# A minibinder against a Raineyella glutaredoxin family protein

The binder covers a surface of this glutaredoxin family protein where a cysteine-bearing loop enters a helix, beside a tryptophan and an arginine on a neighboring loop. Every structure and outcome here is a prediction, and no binding has been measured.

Target sequence: MTPRWIPRWGRGDAPSAGSEEHAGGTPTGARVRVLSRVGCHLCDDLLVVVDEVCRRRQEAYDVTDVDDDPALRARYGDLVPVVFVDGAQFATWRVDAAALDAALSQPRQGVR

Starting binder, 73 residues: SNDEEIEAFAKKLVEEHPDATENYGTSEFKEYHIERHGGKQPTEEEIAANLKEVKKFKKAYRKAKAEYKAANQ

Folding the sequences together gives this model.
């Protein structure tokens, strides 16, 4: 199928071997997490916005394929794409660039 | 009706993109639905309503794929 989306900025280096990850938390400590799926055009379009805003803010983000984790697929498979900021669900299907930028301009909050 | 519209959209997607996956088709349907409602960030209520339509779309899409494959060997 189509190439997997791989962010050029803010990619985490830490493997999550043996760790159970909360849907809102990131394996790299990044402020932003996007739940995505292979072949999802809406997901790819949302990630363009996330990449632009995060790059501008010099913030890392993580992209997680929900199909790699049965728990994430069960809970979020029909909701992708989903954006989490600081561990809280921020947006679903579309994200407003100005809103995301404003959220990232504030100190880190509510990390779990 | 909404069901007839969903079935027609699914059939059109299959005819235009016969090799595309269900993930592609579902994302196109979500985008279509969002654009029909103004193209803005959907509310929780709009997402819940759209999820019901997405489920109907998936069933229609699978049926359309099977019919296309049967007709085209």
């Amino acid at each position: 199928m189509t190439p997997r989306w791989i962010p050029r900025w803010g990619r985490g280096d830490a493997p999550s071997a043996g760790s159970e990850e909360h849907a809102g938390g990131t394996p790299t400590g990044a402020r932003v997490r996007v739940l995505s799926r292979v072949g999802c055009h809406l997901c790819d379009d949302l990630l363009v916005v996330v990449d632009e805003v995060c790059r501008r803010r010099q913030e890392a983000y993580d992209v997680t394929d929900v199909d790699d984790d049965p728990a994430l697929r069960a809970r979020y498979g029909d909701l992708v794409p989903v954006v989490f900021v600081d561990g809280a669900q921020f947006a679903t299907w579309r994200v407003d660039a100005a809103a995301l930028d404003a959220a990232l301009s504030q100190p880190r909050q509510g990390v779990r | 009706s909404n069901d007839e519209e969903i079935e027609a959209f699914a059939k059109k997607l299959v005819e235009e993109h016969p090799d595309a996956t269900e993930n592609y088709g579902t994302s196109e349907f979500k985008e279509y639905h969002i654009e029909r409602h103004g193209g803005k960030q959907p509310t929780e209520e709009e997402i819940a309503a759209n999820l019901k339509e997405v489920k109907k779309f998936k069933k229609a899409y699978r049926k359309a794929k099977a019919e296309y494959k049967a007709a085209n060997q």

The binder lays helix 2 along target G39 to L42, runs a connecting loop past target R94, and sets helix 3 against target D78, L79 and W93. Each trial mutates the parent sequence, the best design so far, and is compared with it.

## The edges of the footprint

Trial 1 is T21Y+L51D. Binder loop residue T21 grazes target M1, and L51 in helix 3 rests on target D78 and L79. The variant ranks far worse, with no reliable pose. Putting a carboxylate beside D78 could cause repulsion, though T21Y may contribute.

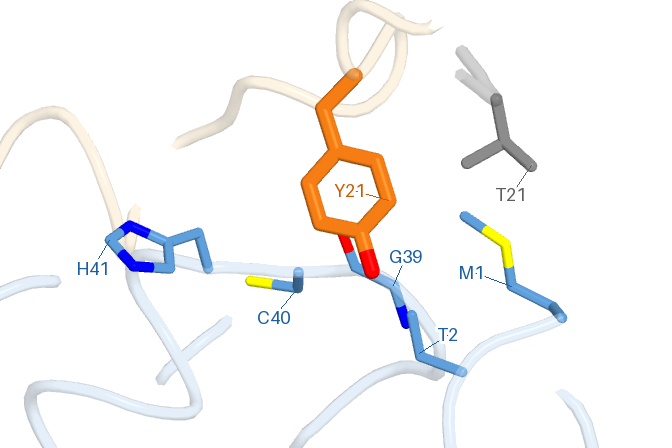
T21Y near target M1 and G39, with the variant overlaid on the earlier pose, the old side chain gray, the new one orange and target residues blue. In every panel, a dashed line is a polar contact in that particular model; the text goes by what most predictions agree on, which may be fewer bonds.

In trial 2, Y24W+Q41Y, binder Y24 in helix 2 starts with a backbone hydrogen bond to target G39, and loop residue Q41 with hydrogen bonds to the backbone of target T92, R94 and V95. It ranks far worse and cannot be placed confidently. Either larger ring might crowd the interface.

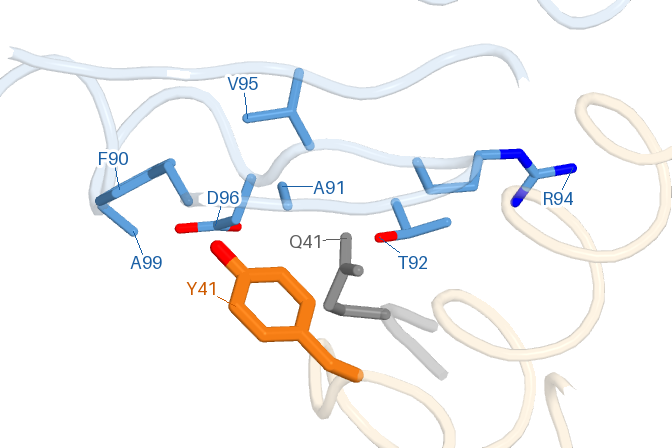
Q41Y overlaid on the earlier pose, by target T92, R94 and V95.

Trial 3, E31Q+K55A, removes two binder charges: E31 in helix 2, near the similarly charged target D45, and K55 in helix 3, just reaching target D78. The result ranks far worse, without a dependable pose. These sparse contacts do not explain the loss.

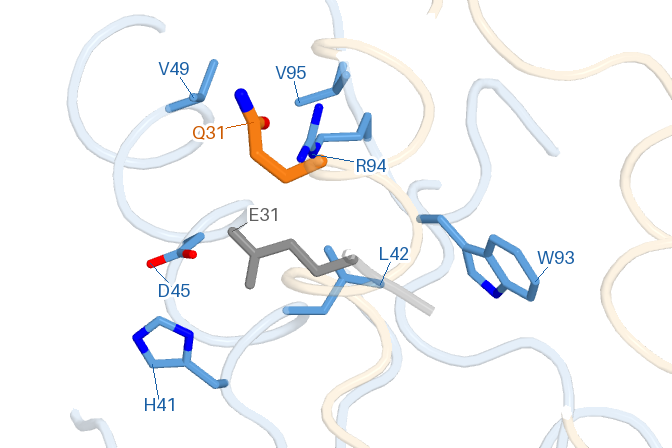
E31Q overlaid on the earlier pose, near target D45 and R94.

Trial 4 combines T21L+Q41E+I47P+V54S. Binder T21 skims target M1, Q41 bonds to the target backbone around R94, and I47 and V54 in helix 3 lean on target T92 and W93, respectively. It ranks far worse, and its placement is uncertain. Proline may distort the helix, while serine offers W93 little nonpolar surface.

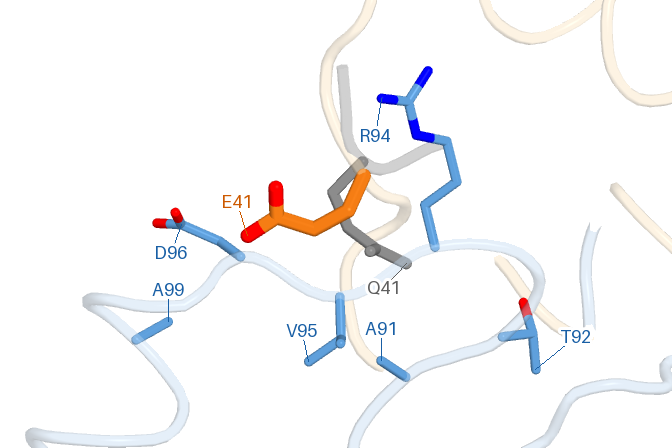
Q41E beside target T92, R94 and V95.

## Around target H41 and W93

Trial 5 brings E28D+P42Y. Binder E28 in helix 2 hydrogen-bonds to target H41, while loop residue P42 brushes target T92, W93 and R94. The design ranks far better and becomes the parent sequence. D28 keeps its bond and adds a backbone hydrogen bond to H41. Binder Y42 and H33 settle against W93, and K40 pairs with target D96, although binder E35 and G39 let go of R94. Closer contact at H41 or W93 may explain the gain.

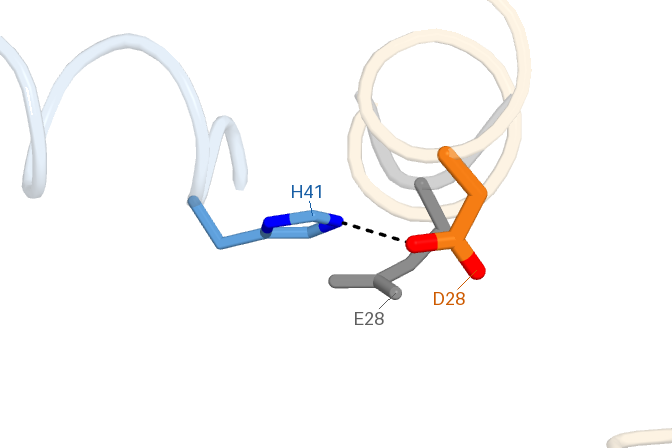
E28D next to target H41.

Trial 6 tries N23T+K30A+L51V+V54A. Binder N23 in helix 2 meets target R37 to G39; K30 lies on target L42 and W93 and bonds to the backbone of D78 and V80; L51 touches D78 and L79, and V54 touches D78 and W93. It ranks far worse, with no trustworthy pose. Every replacement is smaller, probably leaving gaps.

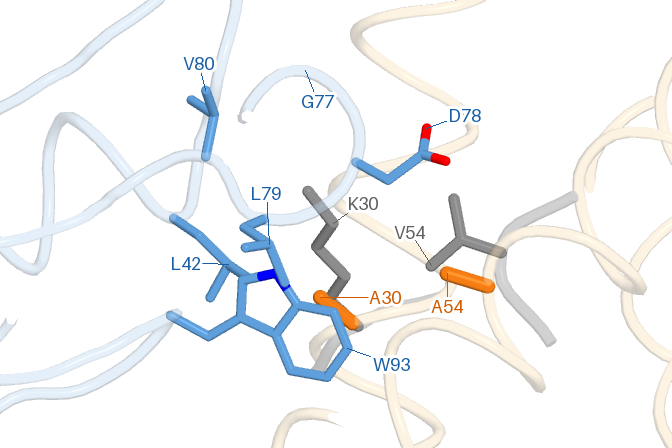
K30A and V54A near target L42, D78, V80 and W93.

Trial 7, Y24L+K30W, changes binder Y24, which contacts target G39 and H41, and K30, which spans target L42, D78, V80 and W93. The variant ranks far worse. W30 retains D78 and W93 but loses L42 and V80, L24 touches only G39, and the pose shifts. A rigid ring may be a poor substitute for lysine's flexible chain and terminal amine.

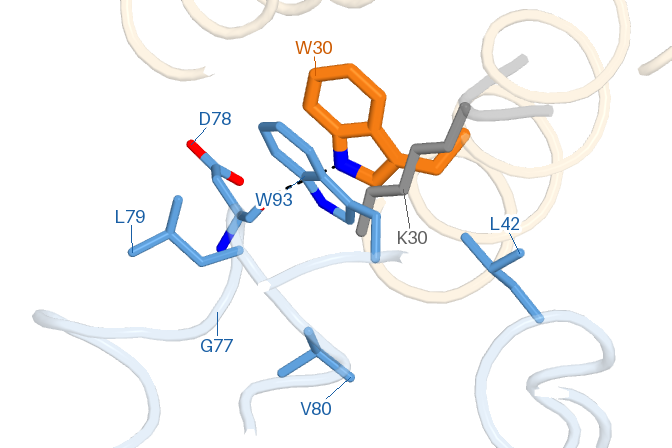
K30W among target L42, D78, V80 and W93.

Trial 8 is H37A+Q41A+Y42P+K52P. Binder Q41 now bonds to the backbone of target F90, Y42 rests on W93, and H37 (helix 2) and K52 (helix 3) have no lasting target contact. This ranks better, and all four mutations carry forward. A41 lies against target R94, the restored P42 meets W93, and binder E35 and G39 regain R94, while the H33 and K40 contacts disappear. The loop may sit better, but no single mutation can be credited.

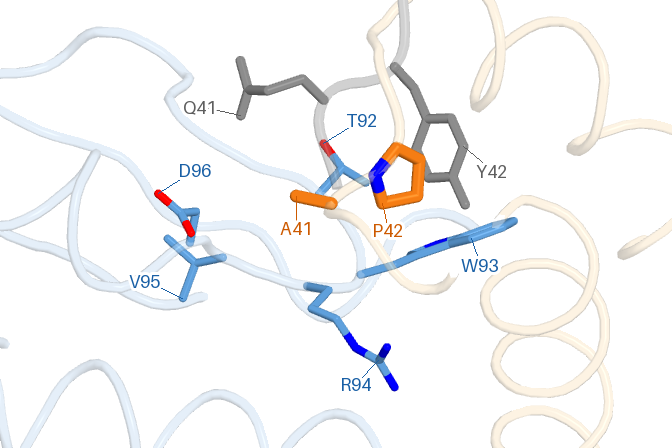
Q41A and Y42P near target W93 and R94, with the old binder overlaid on the new pose.

## Helix 2 and its neighbors

Trial 9 makes E31A+I34F. Binder E31, still near target D45, now forms a salt bridge with R94, and I34 in helix 2 sits against target L42, W93 and R94. It ranks far worse. The pose moves, A31 cannot make the bridge, and F34 loses L42. The missing charge, the bulkier ring or both may be responsible.

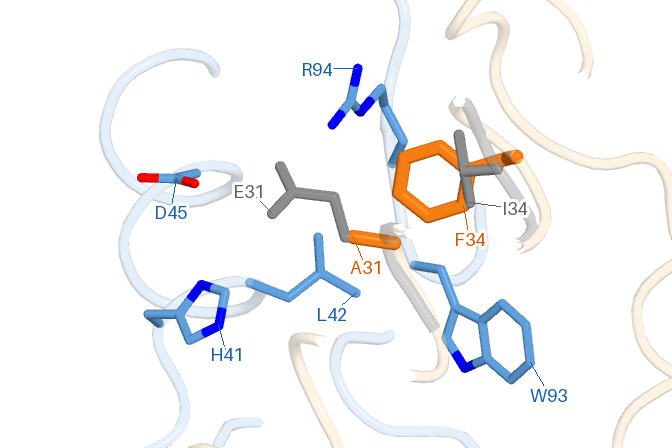
E31A and I34F by target L42, D45, W93 and R94.

In trial 10, Y24H+L51Y, the outgoing binder residues touch target G39 and H41 (Y24) and D78 and L79 (L51). The pair ranks far worse. Both replacements keep the same partners, so the contacts leave the drop unexplained.

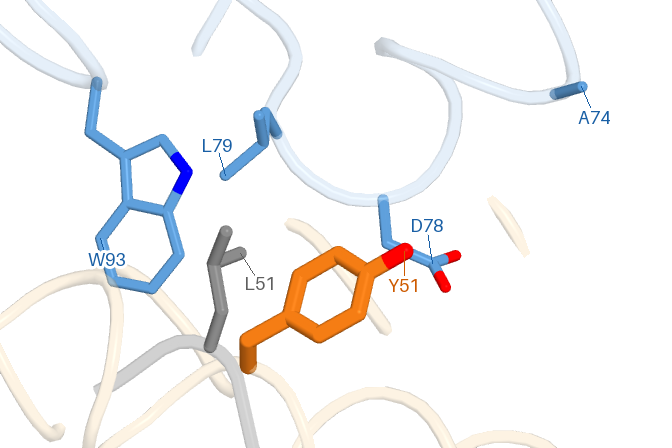
L51Y beside target D78 and L79.

Trial 11 is K12E+D28E. Binder K12 in helix 1 has no steady partner on the target, and D28 hydrogen-bonds to target H41. The rank is about the same, so the parent sequence stays. E28 preserves those bonds and also leans on H41. Either acid seems to fit, which cautions against crediting trial 5 to E28D alone.

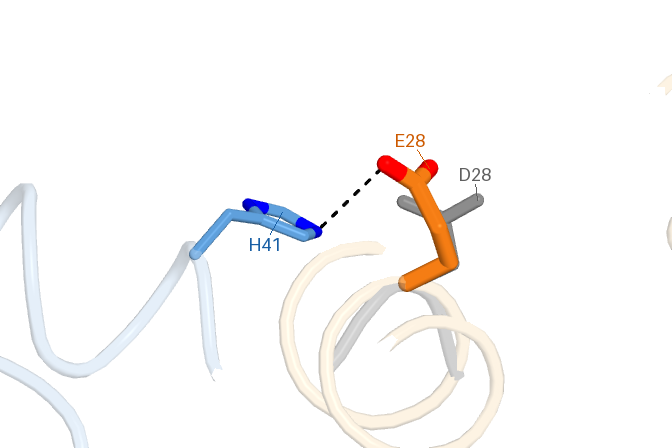
D28E alongside target H41.

Trial 12, H33L+K40G, replaces binder H33 in helix 2 and K40 in the loop, neither in steady contact with the target. It ranks better and is adopted as the parent sequence. L33 now packs against target W93, and G40 grazes R94. Leucine plausibly suits the tryptophan's nonpolar face, though glycine may also ease the turn.

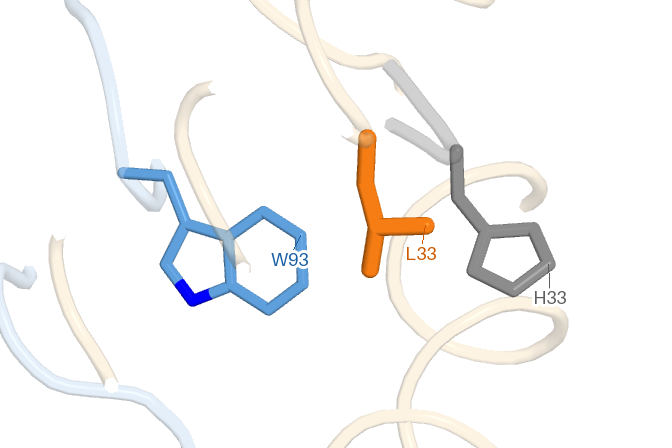
H33L with target W93.

Trial 13 applies N23Y+S27L+G39A+K55N. Binder N23 bonds to the backbone of target V38, and S27 in helix 2 to that of target H41 and L42. The binder's loop residue G39 brushes target R94, and K55 now pairs with target D78. The design ranks far worse and has no convincing pose. Larger side chains at 23 and 27 probably fit poorly so near the target backbone, and leucine lacks serine's hydroxyl.

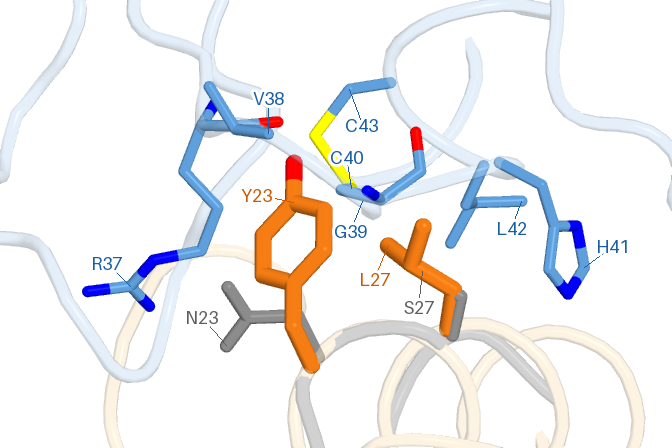
N23Y and S27L overlaid on the earlier pose, along target R37 to C43.

## The connecting loop and the flanking helices

Trial 14 is P42L+I47H. Binder P42 rests on target W93, and I47 on T92 and W93. The outcome ranks far worse. Both contacts persist and H47 adds hydrogen bonds to T92, but binder A41 loses target V95. Losing proline's rigidity or burying a polar ring may outweigh the new bonds.

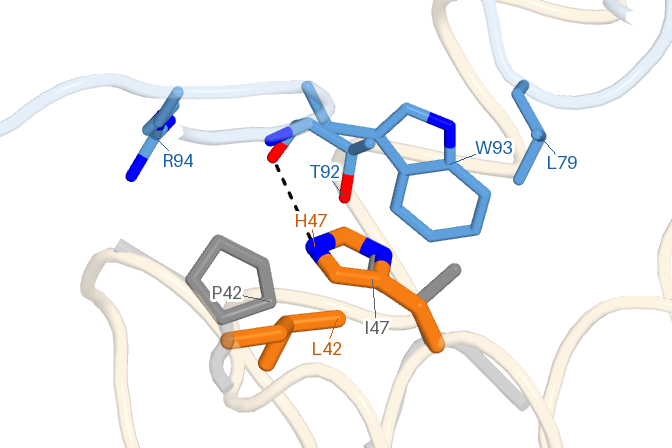
P42L and I47H near target T92 and W93.

Trial 15 combines Y24F+A41P+P42D+K55R. Binder Y24 contacts target G39 and H41, A41 lies on R94 and V95, P42 meets W93, and K55 pairs with D78. It ranks far worse. F24 and R55 keep their partners, but P41 moves to W93, D42 has no steady contact, and binder E35 loses its bridge to R94. The altered loop is the likeliest cause.

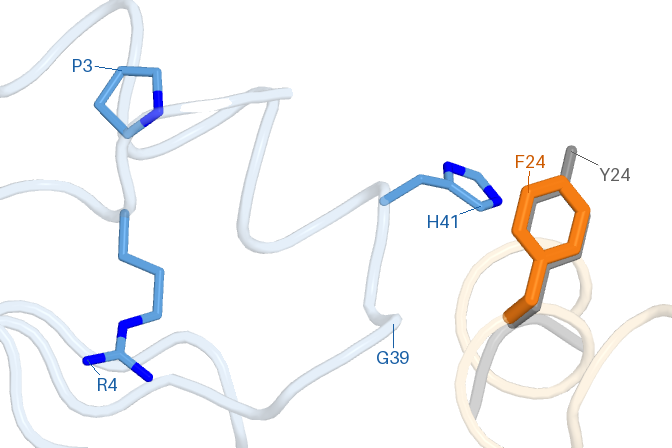
Y24F near target G39 and H41.

Trial 16, Y24F+I47V, trims binder Y24, beside target G39 and H41, and I47, against target T92 and W93. The rank is essentially unchanged, and the parent sequence is retained. Both new residues keep these contacts. The tyrosine hydroxyl and isoleucine's extra carbon appear dispensable, supporting the loop explanation for trial 15.

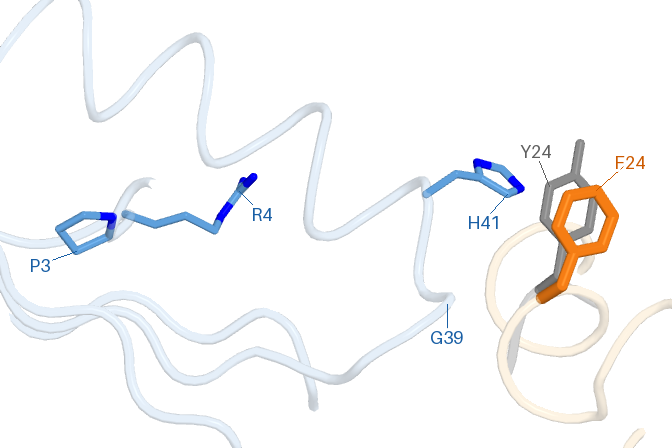
Y24F with target P3, R4, G39 and H41.

Trial 17 is L33G+E35I, both in binder helix 2, where L33 covers target W93 and E35 forms a salt bridge with R94. The variant ranks far worse, and no pose is dependable. Neither replacement can supply the old interaction, and glycine may also loosen the helix.

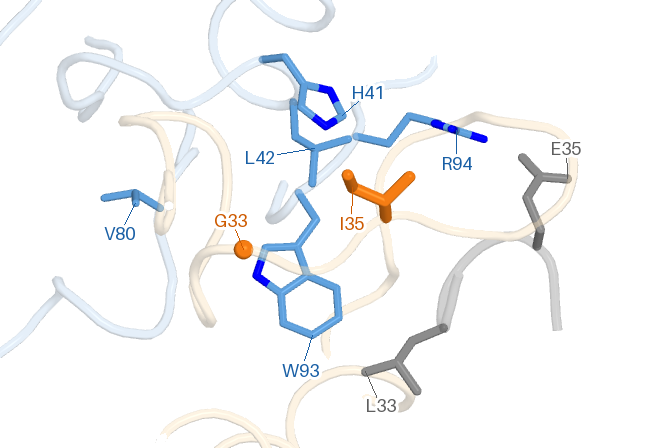
L33G and E35I overlaid on the earlier pose, near target W93 and R94.

Trial 18 makes G39I+A41G+I47V+K55H. Binder G39 skims target R94, A41 touches R94 and V95, I47 meets T92 and W93, and K55 pairs with D78. This ranks worse. V47 keeps its partners, but I39 and G41 make no lasting contact, H55 only grazes D78, and the bridge from binder E35 to R94 goes. Since I47V was tolerated in trial 16, the other mutations are the likelier causes.

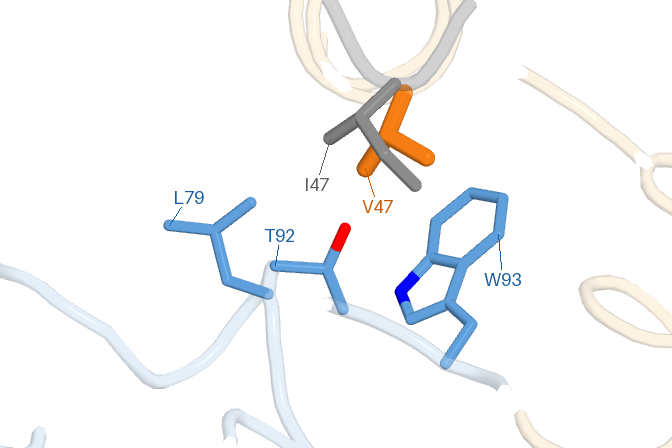
I47V by target L79, T92 and W93.

Trial 19 tries Y24D+E31F+I47V+L51F. Binder Y24 sits by target G39 and H41, E31 pairs with R94, I47 touches T92 and W93, and L51 touches D78 and L79. It ranks far worse. D24 keeps its backbone bond but leaves H41, and F31 trades R94 for target L42. V47 and F51 keep their partners, while binder K55 loses its bridge to D78. The lost ring contact and charge pairs may all contribute.

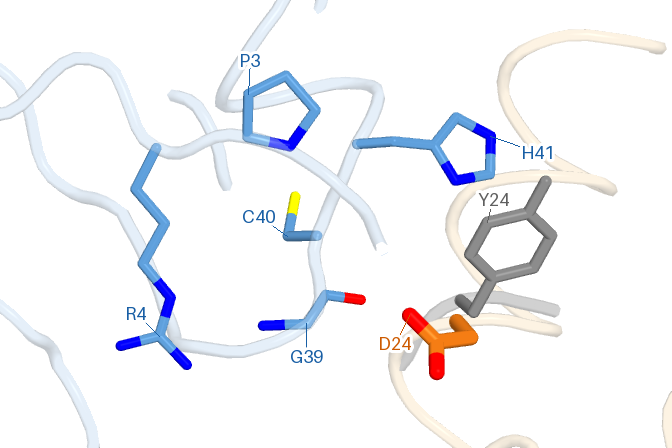
Y24D near target G39, C40 and H41.

## What the target wants

The best design comes from trial 12 and carries E28D+H33L+H37A+K40G+Q41A+K52P, with position 42 back at proline. It ranks far better than the start, and its predicted interface is confident.

Final sequence: SNDEEIEAFAKKLVEEHPDATENYGTSDFKEYLIERAGGGAPTEEEIAANLPEVKKFKKAYRKAKAEYKAANQ

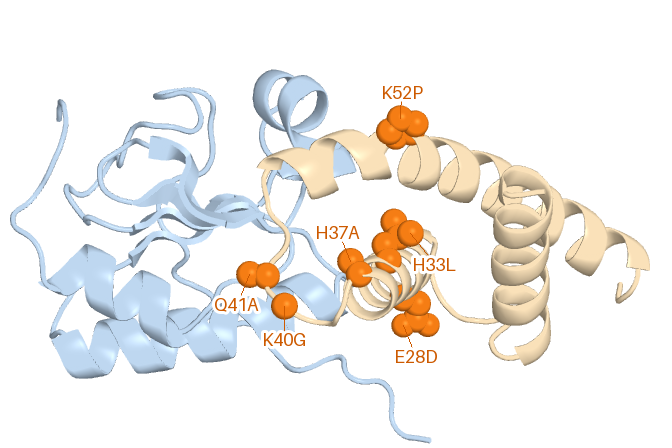
The whole final complex, with the target pale blue, the binder pale orange and side chains that differ from the start as orange spheres.

The predictions favor a mostly nonpolar collar around target W93, made of binder L33, I34, P42, V54 and isoleucine or valine at 47, with L51 nearby on target L79. Binder K30 lies along W93 and reaches the target backbone at D78 and V80.

Along target V38 to L42, they favor compact hydrogen-bonding residues at binder 23 and 27, tyrosine or phenylalanine at 24, and either acid at 28. Complementary charges flank the collar: binder E31 and E35 face target R94, while K55 and K58 face target D78. The preferred binder loop has glycines at 39 and 40, then alanine and proline.

The predictions disfavor designs that put bulky rings at binder 30, 34 or 51, place an acid at 42 or 51, or remove the charges facing R94. Because mutations always came in groups, these preferences are inferences rather than isolated effects.